Mutating a minibinder against dihydrofolate reductase

Target, dihydrofolate reductase: MISMIAAFSKGRVIGKDGEMPWHLPADLKHFKNVTSGHPVLMGRKTFESIGRPLPKRQNIVLTRDKDFTSQGIEVIHDFSEVDPLMADEKEFFVIGGATIYEQLMKKAERLYITEIEATFEGDTHFPPISDLEWKVVSSEKGIVDEKNPYPHTFIIYERI

Starting binder, 73 residues: RPSRLQRVAEEAERQGRLPERVEVPDAIRGGSAYRPVTIRQLLAFAELNEGDPSMDAVMDRMADRVEAALLRR

Co-folded model of the target and the binder:
Amino acid sequence: MISMIAAFSKGRVIGKDGEMPWHLPADLKHFKNVTSGHPVLMGRKTFESIGRPLPKRQNIVLTRDKDFTSQGIEVIHDFSEVDPLMADEKEFFVIGGATIYEQLMKKAERLYITEIEATFEGDTHFPPISDLEWKVVSSEKGIVDEKNPYPHTFIIYERI
Amino acid sequence: RPSRLQRVAEEAERQGRLPERVEVPDAIRGGSAYRPVTIRQLLAFAELNEGDPSMDAVMDRMADRVEAALLRR
């Protein structure tokens, strides 16, 4: 099963100049908890933004650069290679960026979304989530505190 | 327990005195090369690697770079 995980602010903003516009440690902990022990698929820009292979997970990087390699990851070069990687996986996570979300949205069956109730400038966005295609199955407000100053909600969508 | 990188990066963010990007060791390349990153990227890196001793040496070198950049400001 393909799942997607993302955090976005108002207007589905996921990034600005190659980074998240916010610092929200609770979302990063949520990300670690949800994805640990499961394969993760990302674009090269997302991999470089993270800055290392994520521990306790199979890391798969999709890039058109045939010369790209790195210790601790599996590199693929075409979206057709994704289906074989999922064959025996209970849950397979797409973790970004925007191009990867857009191309694999039709294959996704579950979305783990952190909605951040704040406005940030952005140049990259998560694809629209239509209520004709997706239903909310879980919604949990995150705790706002000194280190996590933005109101945020952890939402799980399932495909109708 | 917060890593040294997390503590140094949080302090740097509170001071607001760093340049937009700081040159730090590139963990993807084993720390032998450097790349420019924002303080938010360093905070995220520290959070994602909390409790992973395999990154301690690289994160300590990243923290050194942030402290050095603060001293130049």
């Amino acid at each position: 099963m393909i799942s997607m995980i993302a955090a976005f602010s108002k207007g589905r903003v996921i990034g600005k100049d190659g980074e998240m516009p916010w610092h929200l440690p609770a979302d990063l902990k949520h990300f670690k908890n949800v994805t640990s022990g499961h394969p993760v698929l990302m674009g090269r820009k997302t991999f470089e933004s993270i800055g290392r292979p994520l521990p306790k997970r199979q890391n798969i990087v999709l890039t058109r650069d045939k010369d790209f390699t790195s210790q601790g990851i599996e590199v693929i070069h075409d979206f057709s290679e994704v289906d074989p990687l999922m064959a025996d996986e209970k849950e397979f996570f797409v973790i970004g960026g925007a191009t990867i979300y857009e191309q694999l949205m039709k294959k996704a069956e579950r979305l783990y979304i952190t909605e951040i109730e704040a406005t940030f400038e952005g140049d990259t966005h998560f694809p629209p989530i239509s209520d004709l295609e997706w239903k909310v199955v879980s919604s949990e407000k995150g705790i706002v505190d000194e280190k996590n100053p933005y109101p945020h909600t952890f939402i799980i969508y399932e495909r109708i | 327990r917060p890593s040294r990188l997390q503590r140094v990066a949080e302090e740097a963010e509170r001071q607001g005195r760093l340049p937009e990007r700081v040159e730090v060791p590139d963990a993807i390349r084993g720390g032998s090369a450097y790349r420019p990153v924002t303080i938010r990227q360093l905070l995220a890196f520290a959070e994602l690697n909390e409790g992973d001793p395999s990154m301690d040496a690289v994160m300590d070198r990243m923290a050194d770079r942030v402290e050095a950049a603060l001293l130049r400001r």

The binder's second helix lay across the target from Glu19 to Lys32 and reached Arg52. A binder loop met the target's Phe47, Glu48 and Gly51, and the first helix reached the target's Lys147. Every structure and effect on binding described here came from computation, not experiment. Each candidate was compared with the parent, the best design up to that point.

1. R21L+R40V. Binder Arg21 grazed target Asp17, while Arg40 formed a salt bridge with target Glu19, hydrogen-bonded to the Pro21 backbone and lay against Pro21 and Trp22. This variant was predicted to bind less tightly than the parent. Leu21 found no lasting contact and Val40 only faint ones, probably because valine lacks arginine's reach and charge.

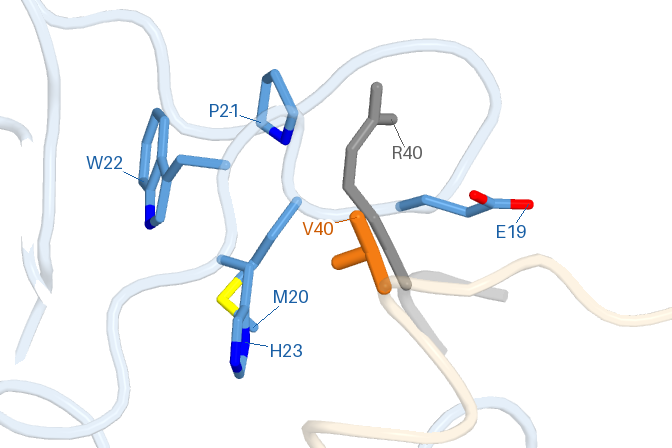
R40V near target Glu19, Pro21 and Trp22, with the old side chain gray, the new one orange and the target's residues blue. In every panel, a dashed line is a polar contact in that particular model; some don't hold up in repeat predictions, and the text doesn't count them.

2. E10L+L43A. Binder Glu10 formed a salt bridge with target Lys147, and Leu43 rested on target His23. The candidate showed a loss of predicted affinity. Both new residues merely brushed His23, and binder Arg40 left target Trp22. Losing either the charge pair or the packing could have been responsible.

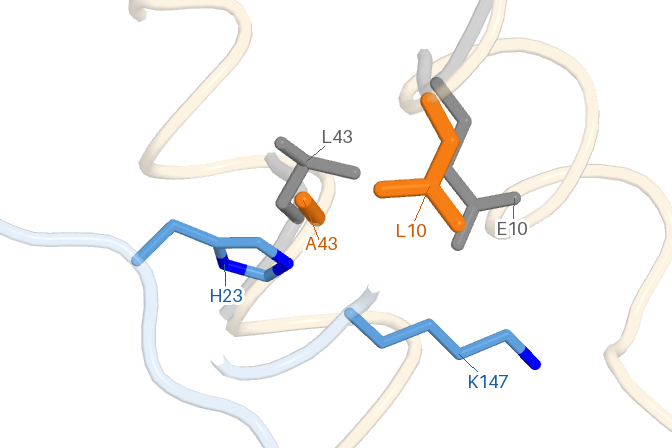
L43A and E10L with target His23 and Lys147.

3. I28V+F45H. Binder Ile28 nestled against target Phe47, Glu48 and Gly51, and Phe45 covered target Gly51 and Arg52. Computed affinity fell sharply, and no reliable bound arrangement emerged. Both mutations reduced nonpolar surface beside Gly51, which may have loosened that patch.

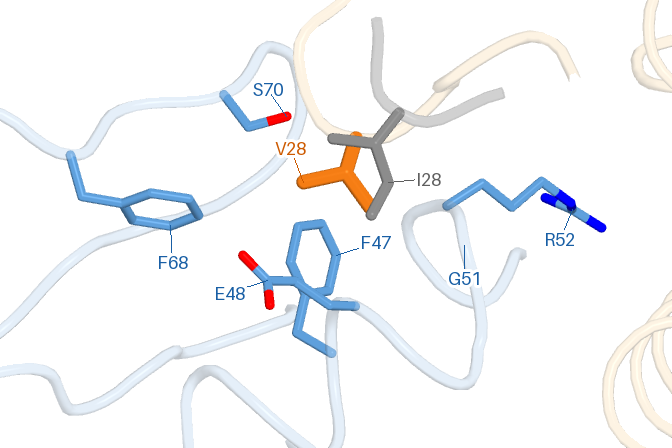
I28V near target Phe47, Glu48 and Gly51.

4. L43I+L48I. Binder Leu43 touched target His23, and Leu48 lay against target Leu28, Phe31 and Lys32. The candidate was probably a much weaker binder, though the model could not place it with confidence. Isoleucine branches closer to the backbone than leucine, which may have spoiled the fit or strained the helix.

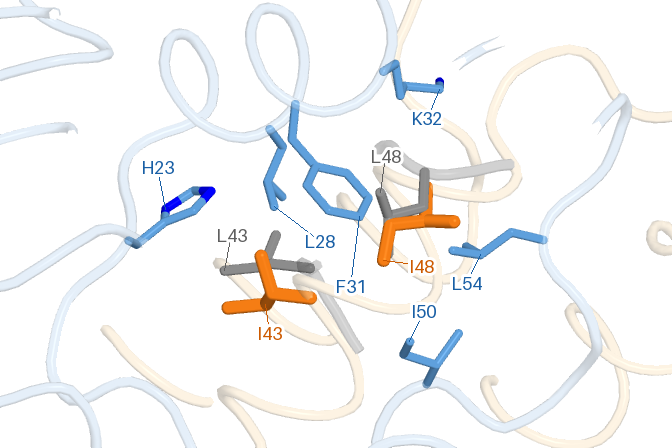
L48I and L43I near target His23, Leu28, Phe31 and Lys32.

5. E10Q+F45W. Binder Glu10 paired with target Lys147, and Phe45 sat on target Gly51 and Arg52. The variant was expected to lose much of its affinity, and its position on the target was uncertain. Glutamine removed a charge and tryptophan enlarged a ring, either of which could have mattered.

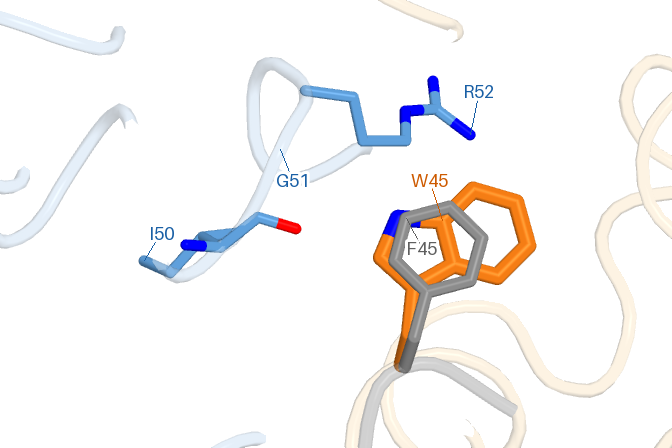
F45W beside target Ile50, Gly51 and Arg52.

6. R40Y+M55Q. Binder Arg40 engaged target Glu19, Pro21 and Trp22, while Met55 leaned on target Arg52. The modelled interaction was far weaker than the parent's, with no dependable structure. Tyrosine could not supply a salt bridge, and polar glutamine may have packed less well than methionine.

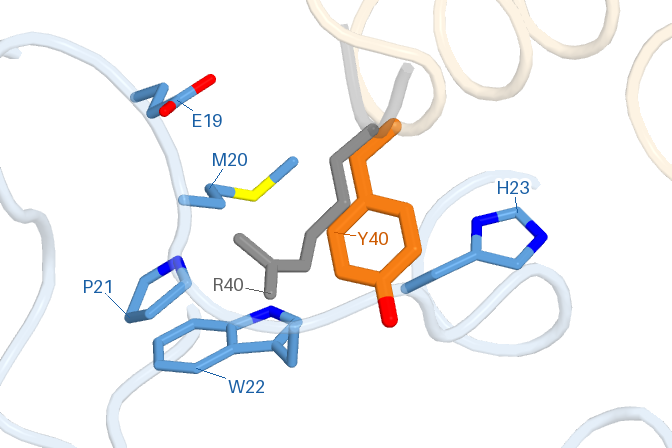
R40Y near target Glu19, Pro21 and Trp22.

7. T38S+Q41R. Binder Thr38 packed against and hydrogen-bonded to target Glu19, while Gln41 skimmed target Gly18, Glu19 and Ser49. This variant was predicted to bind more tightly and became the parent. Ser38 kept the hydrogen bond. Arg41 formed a salt bridge with Glu19, bonded to the Gly18 backbone and packed against Glu19 and Ser49. A long, positive side chain plausibly suited this acidic spot, although neither mutation was tried alone.

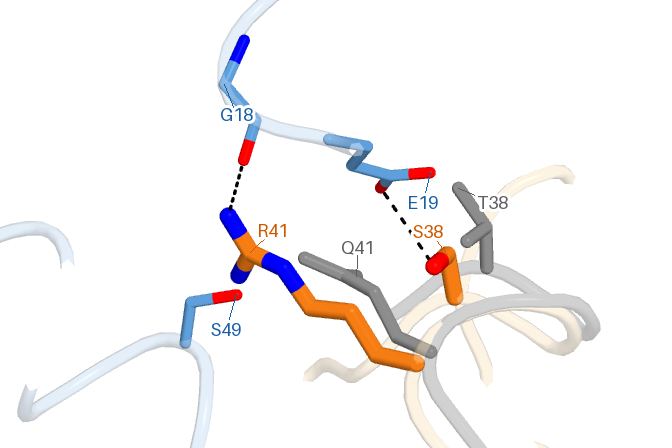
Q41R and T38S with target Gly18, Glu19 and Ser49.

8. I28A+E47D. Binder Ile28 lay on target Phe47, Glu48 and Gly51. Binder Glu47 packed against target Pro25, Leu28 and Lys29, formed a salt bridge with Lys29, and bonded through its backbone to Lys32. The candidate showed a large loss of predicted affinity and no trustworthy placement. Both side chains were shortened and may have fallen short of their partners.

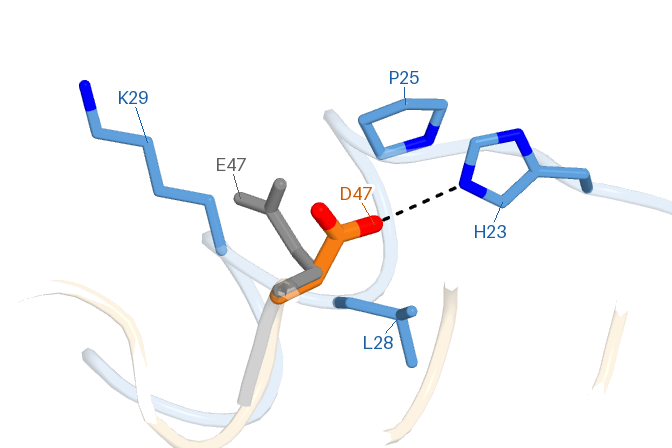
E47D near target Pro25, Leu28 and Lys29.

9. R40V+E47K. Binder Arg40 touched target Pro21 and Trp22, and Glu47 engaged target Lys29 and Lys32. Computed affinity slipped. Val40 made little contact, while Lys47 kept the packing on target Pro25 and Leu28 but lost both lysines, plausibly through charge repulsion. New contacts from binder Arg21 to target Glu19 and binder Ala44 to target Leu28 apparently did not compensate.

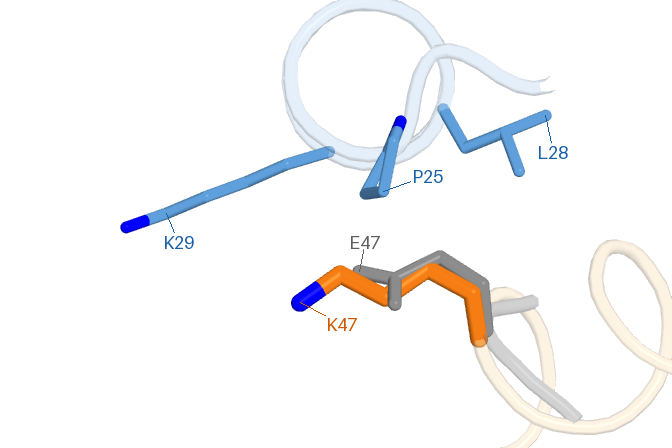
E47K beside target Pro25, Leu28 and Lys29.

10. A27V. Binder Ala27, in a loop, made only glancing contact with target Gly51 and Arg52. The candidate was predicted to be a stronger binder and became the parent. Val27 touched those residues just as lightly, and binder Arg40 stopped packing on target Pro21, so the contacts did not explain the gain.

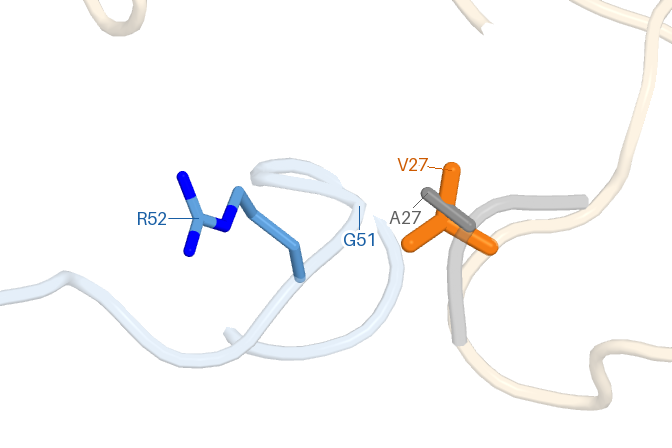
A27V near target Gly51 and Arg52.

11. Q6K+I28Q. Binder Gln6 had no lasting target contact, while Ile28 sat against target Phe47, Glu48 and Gly51. The variant was expected to lose much of its affinity. Lys6 brushed target Pro25. Gln28 hydrogen-bonded to target Ser70 but left Glu48, and binder Phe45 and Arg40 lost packing on target Gly51 and His23, respectively. One polar bond seemed a poor substitute for a snug nonpolar fit.

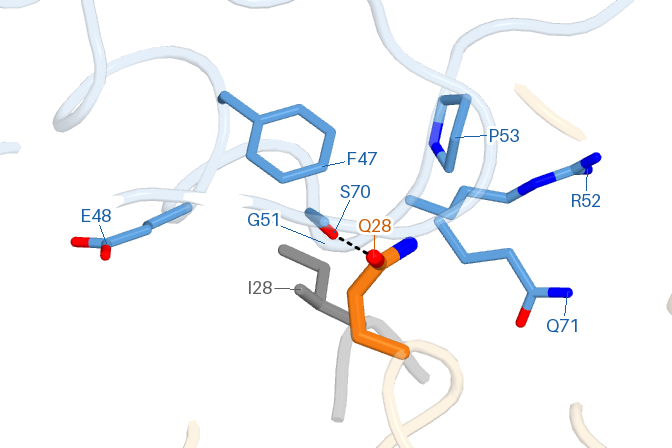
I28Q near target Phe47, Glu48, Gly51 and Ser70.

12. I28Q+A44G. Binder Ile28 occupied the same patch, and Ala44 grazed target His23 and Leu28. The modelled interaction was far weaker, and the complex could not be reliably positioned. Besides the polar change at position 28, flexible glycine may have destabilized the second helix.

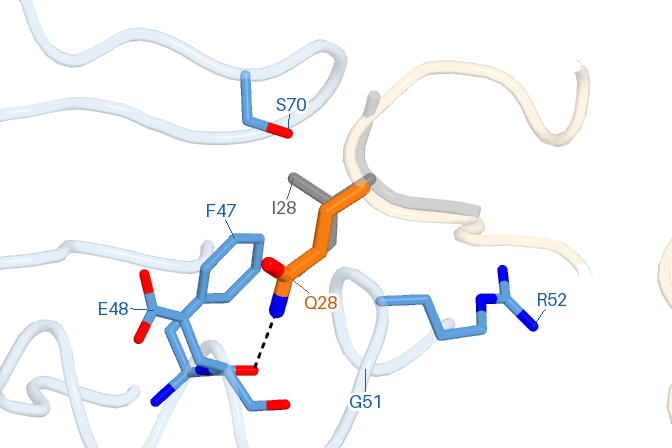
I28Q with target Phe47, Glu48, Gly51 and Arg52.

13. P2R+E50A. Binder Pro2 had no persistent target contact, and Glu50 only skimmed target Lys32. This variant was predicted to bind about as tightly as the parent, which was retained. Arg2 came near the like charge of target Lys147, and Ala50 still skimmed Lys32. Both positions seemed peripheral in this parent.

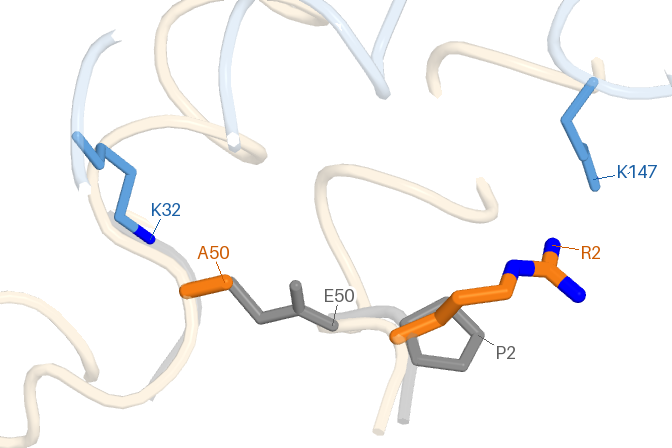
P2R and E50A with target Lys32 and Lys147.

14. R41K+L43Y. Binder Arg41 bonded to the target's Gly18 backbone and packed against Glu19 and Ser49, while Leu43 touched only target His23. The candidate showed a gain in predicted affinity and became the parent. Lys41 kept the Gly18 bond and added one to Ser49, and Tyr43 spread across His23, Pro25 and Leu28. Binder Arg40 traded its contacts around target Trp22 for a salt bridge with Glu19, while binder Leu18 and Ala44 settled on target His23 and Leu28, respectively. Broader packing probably helped, but the mutations' effects could not be separated.

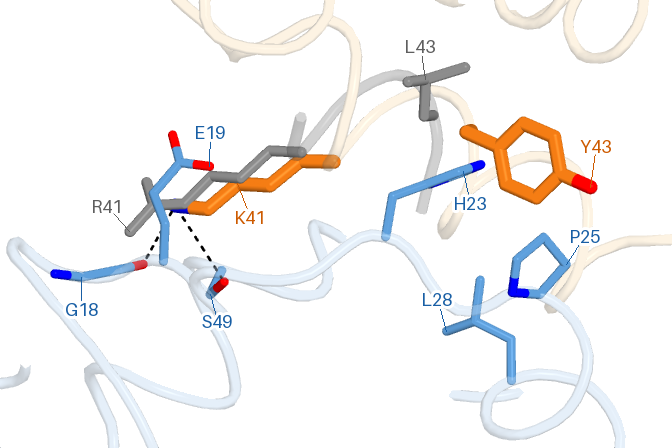
R41K and L43Y with target Gly18, Glu19, His23, Pro25, Leu28 and Ser49.

15. E10L+A44K. Binder Glu10 paired with target Lys147, and Ala44 rested on target Leu28. Computed affinity dropped steeply. Leu10 had no steady partner. Lys44 reached target Met20 and the Trp22 backbone, but binder Tyr43 left target Pro25 and Leu28, and binder Leu18 left target His23. The long lysine may have crowded this patch, compounding the lost salt bridge.

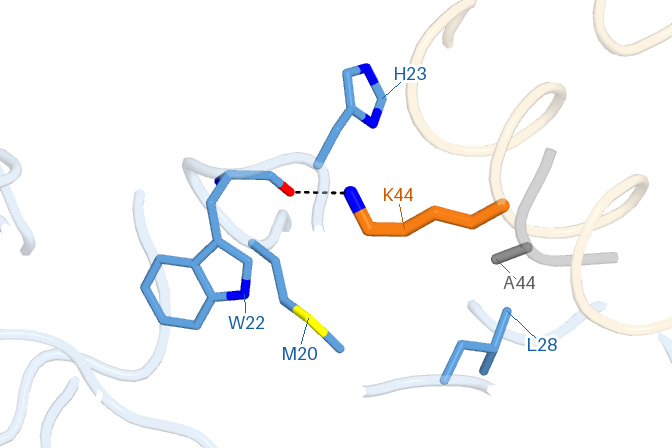
A44K near target Met20, Trp22, His23 and Leu28.

16. I28K. Binder Ile28 packed against target Phe47, Glu48 and Gly51. The candidate was probably a much weaker binder. Lys28 hardly touched Glu48 and Gly51, and binder Arg35 and Lys41 lost their bonds to the target backbone. This lone mutation suggested that nonpolar packing mattered more here than a charge complementary to Glu48.

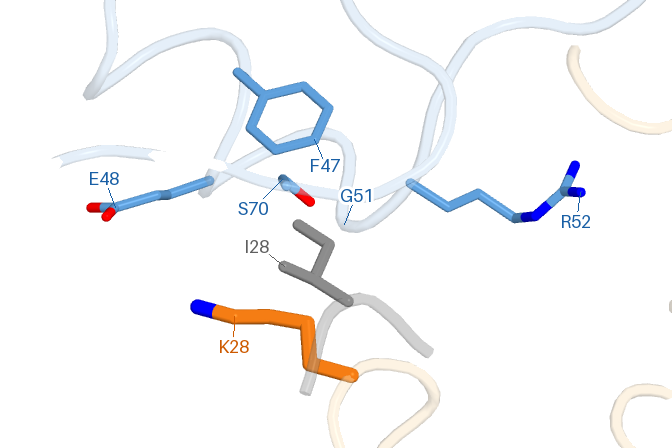
I28K near target Phe47, Glu48 and Gly51.

17. L18A+S54P. Binder Leu18 lay on target His23, and Ser54 grazed target Arg52. The variant was expected to lose much of its affinity. Neither new residue held a target contact, and binder Arg40 lost its salt bridge with target Glu19, though some contacts formed elsewhere. Alanine was probably too short, and proline may have distorted the third helix.

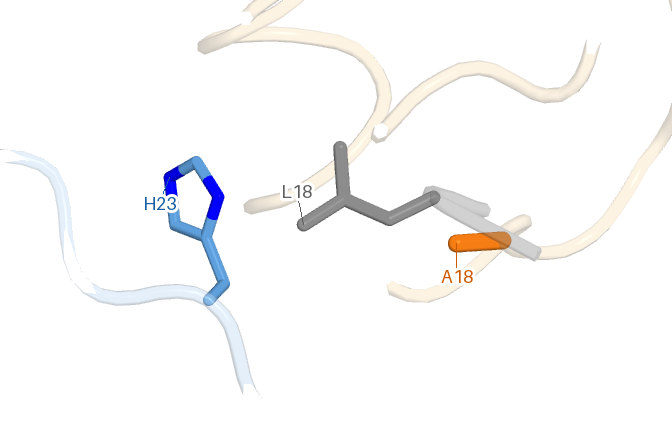
L18A beside target His23.

18. I28F+E47M. Binder Ile28 lay against target Phe47, Glu48 and Gly51, while Glu47 formed salt bridges with target Lys29 and Lys32. The modelled interaction was far weaker than the parent's. Phe28 kept the packing and reached target Arg52, but binder Arg35 lost its bond to the target's Glu48 backbone. Met47 packed without salt bridges. Extra bulk, lost charge or both could have been responsible.

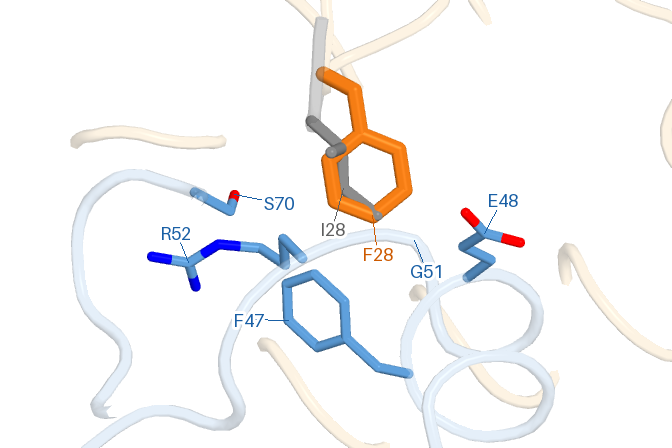
I28F near target Phe47, Glu48, Gly51 and Arg52.

The best design was candidate 14, carrying A27V+T38S+Q41K+L43Y. It was predicted to bind far better than the starting binder, with a confidently modelled interface.

Final binder: RPSRLQRVAEEAERQGRLPERVEVPDVIRGGSAYRPVSIRKLYAFAELNEGDPSMDAVMDRMADRVEAALLRR

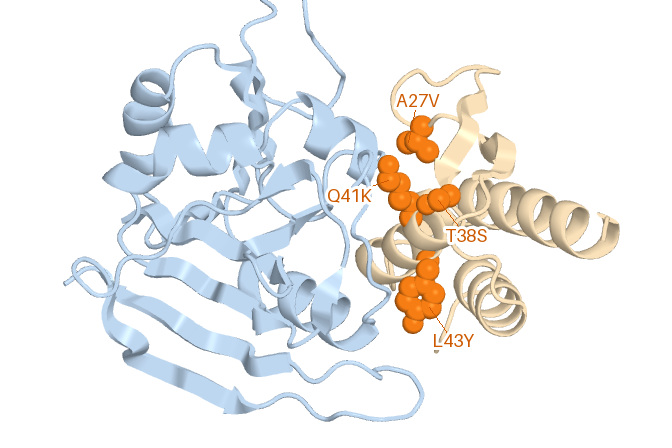
The final complex, with the target pale blue, the binder pale orange and side chains that differ from the start as orange spheres.

The predictions favored nonpolar packing flanked by matched charges. Isoleucine at binder position 28 suited the target's Phe47, Glu48 and Gly51, and every candidate replacing it fared much worse, although only lysine was tried alone. The favored second helix placed Tyr43 across target His23, Pro25 and Leu28, small Ala44 against Leu28, Phe45 over Gly51 and Arg52, and Leu48 against Phe31 and Leu54. Binder Leu18 added packing on target His23, and valine was preferred to alanine at position 27 for reasons that remained unclear.

Around target Glu19, the predictions favored a hydroxyl at binder position 38 and long, positive side chains at 40 and 41. Acidic binder residues at 10 and 47 complemented the target's Lys147, Lys29 and Lys32. They disfavored removing those charges, shrinking the packing residues, and putting glycine or proline into the helices, though this evidence came from paired mutations.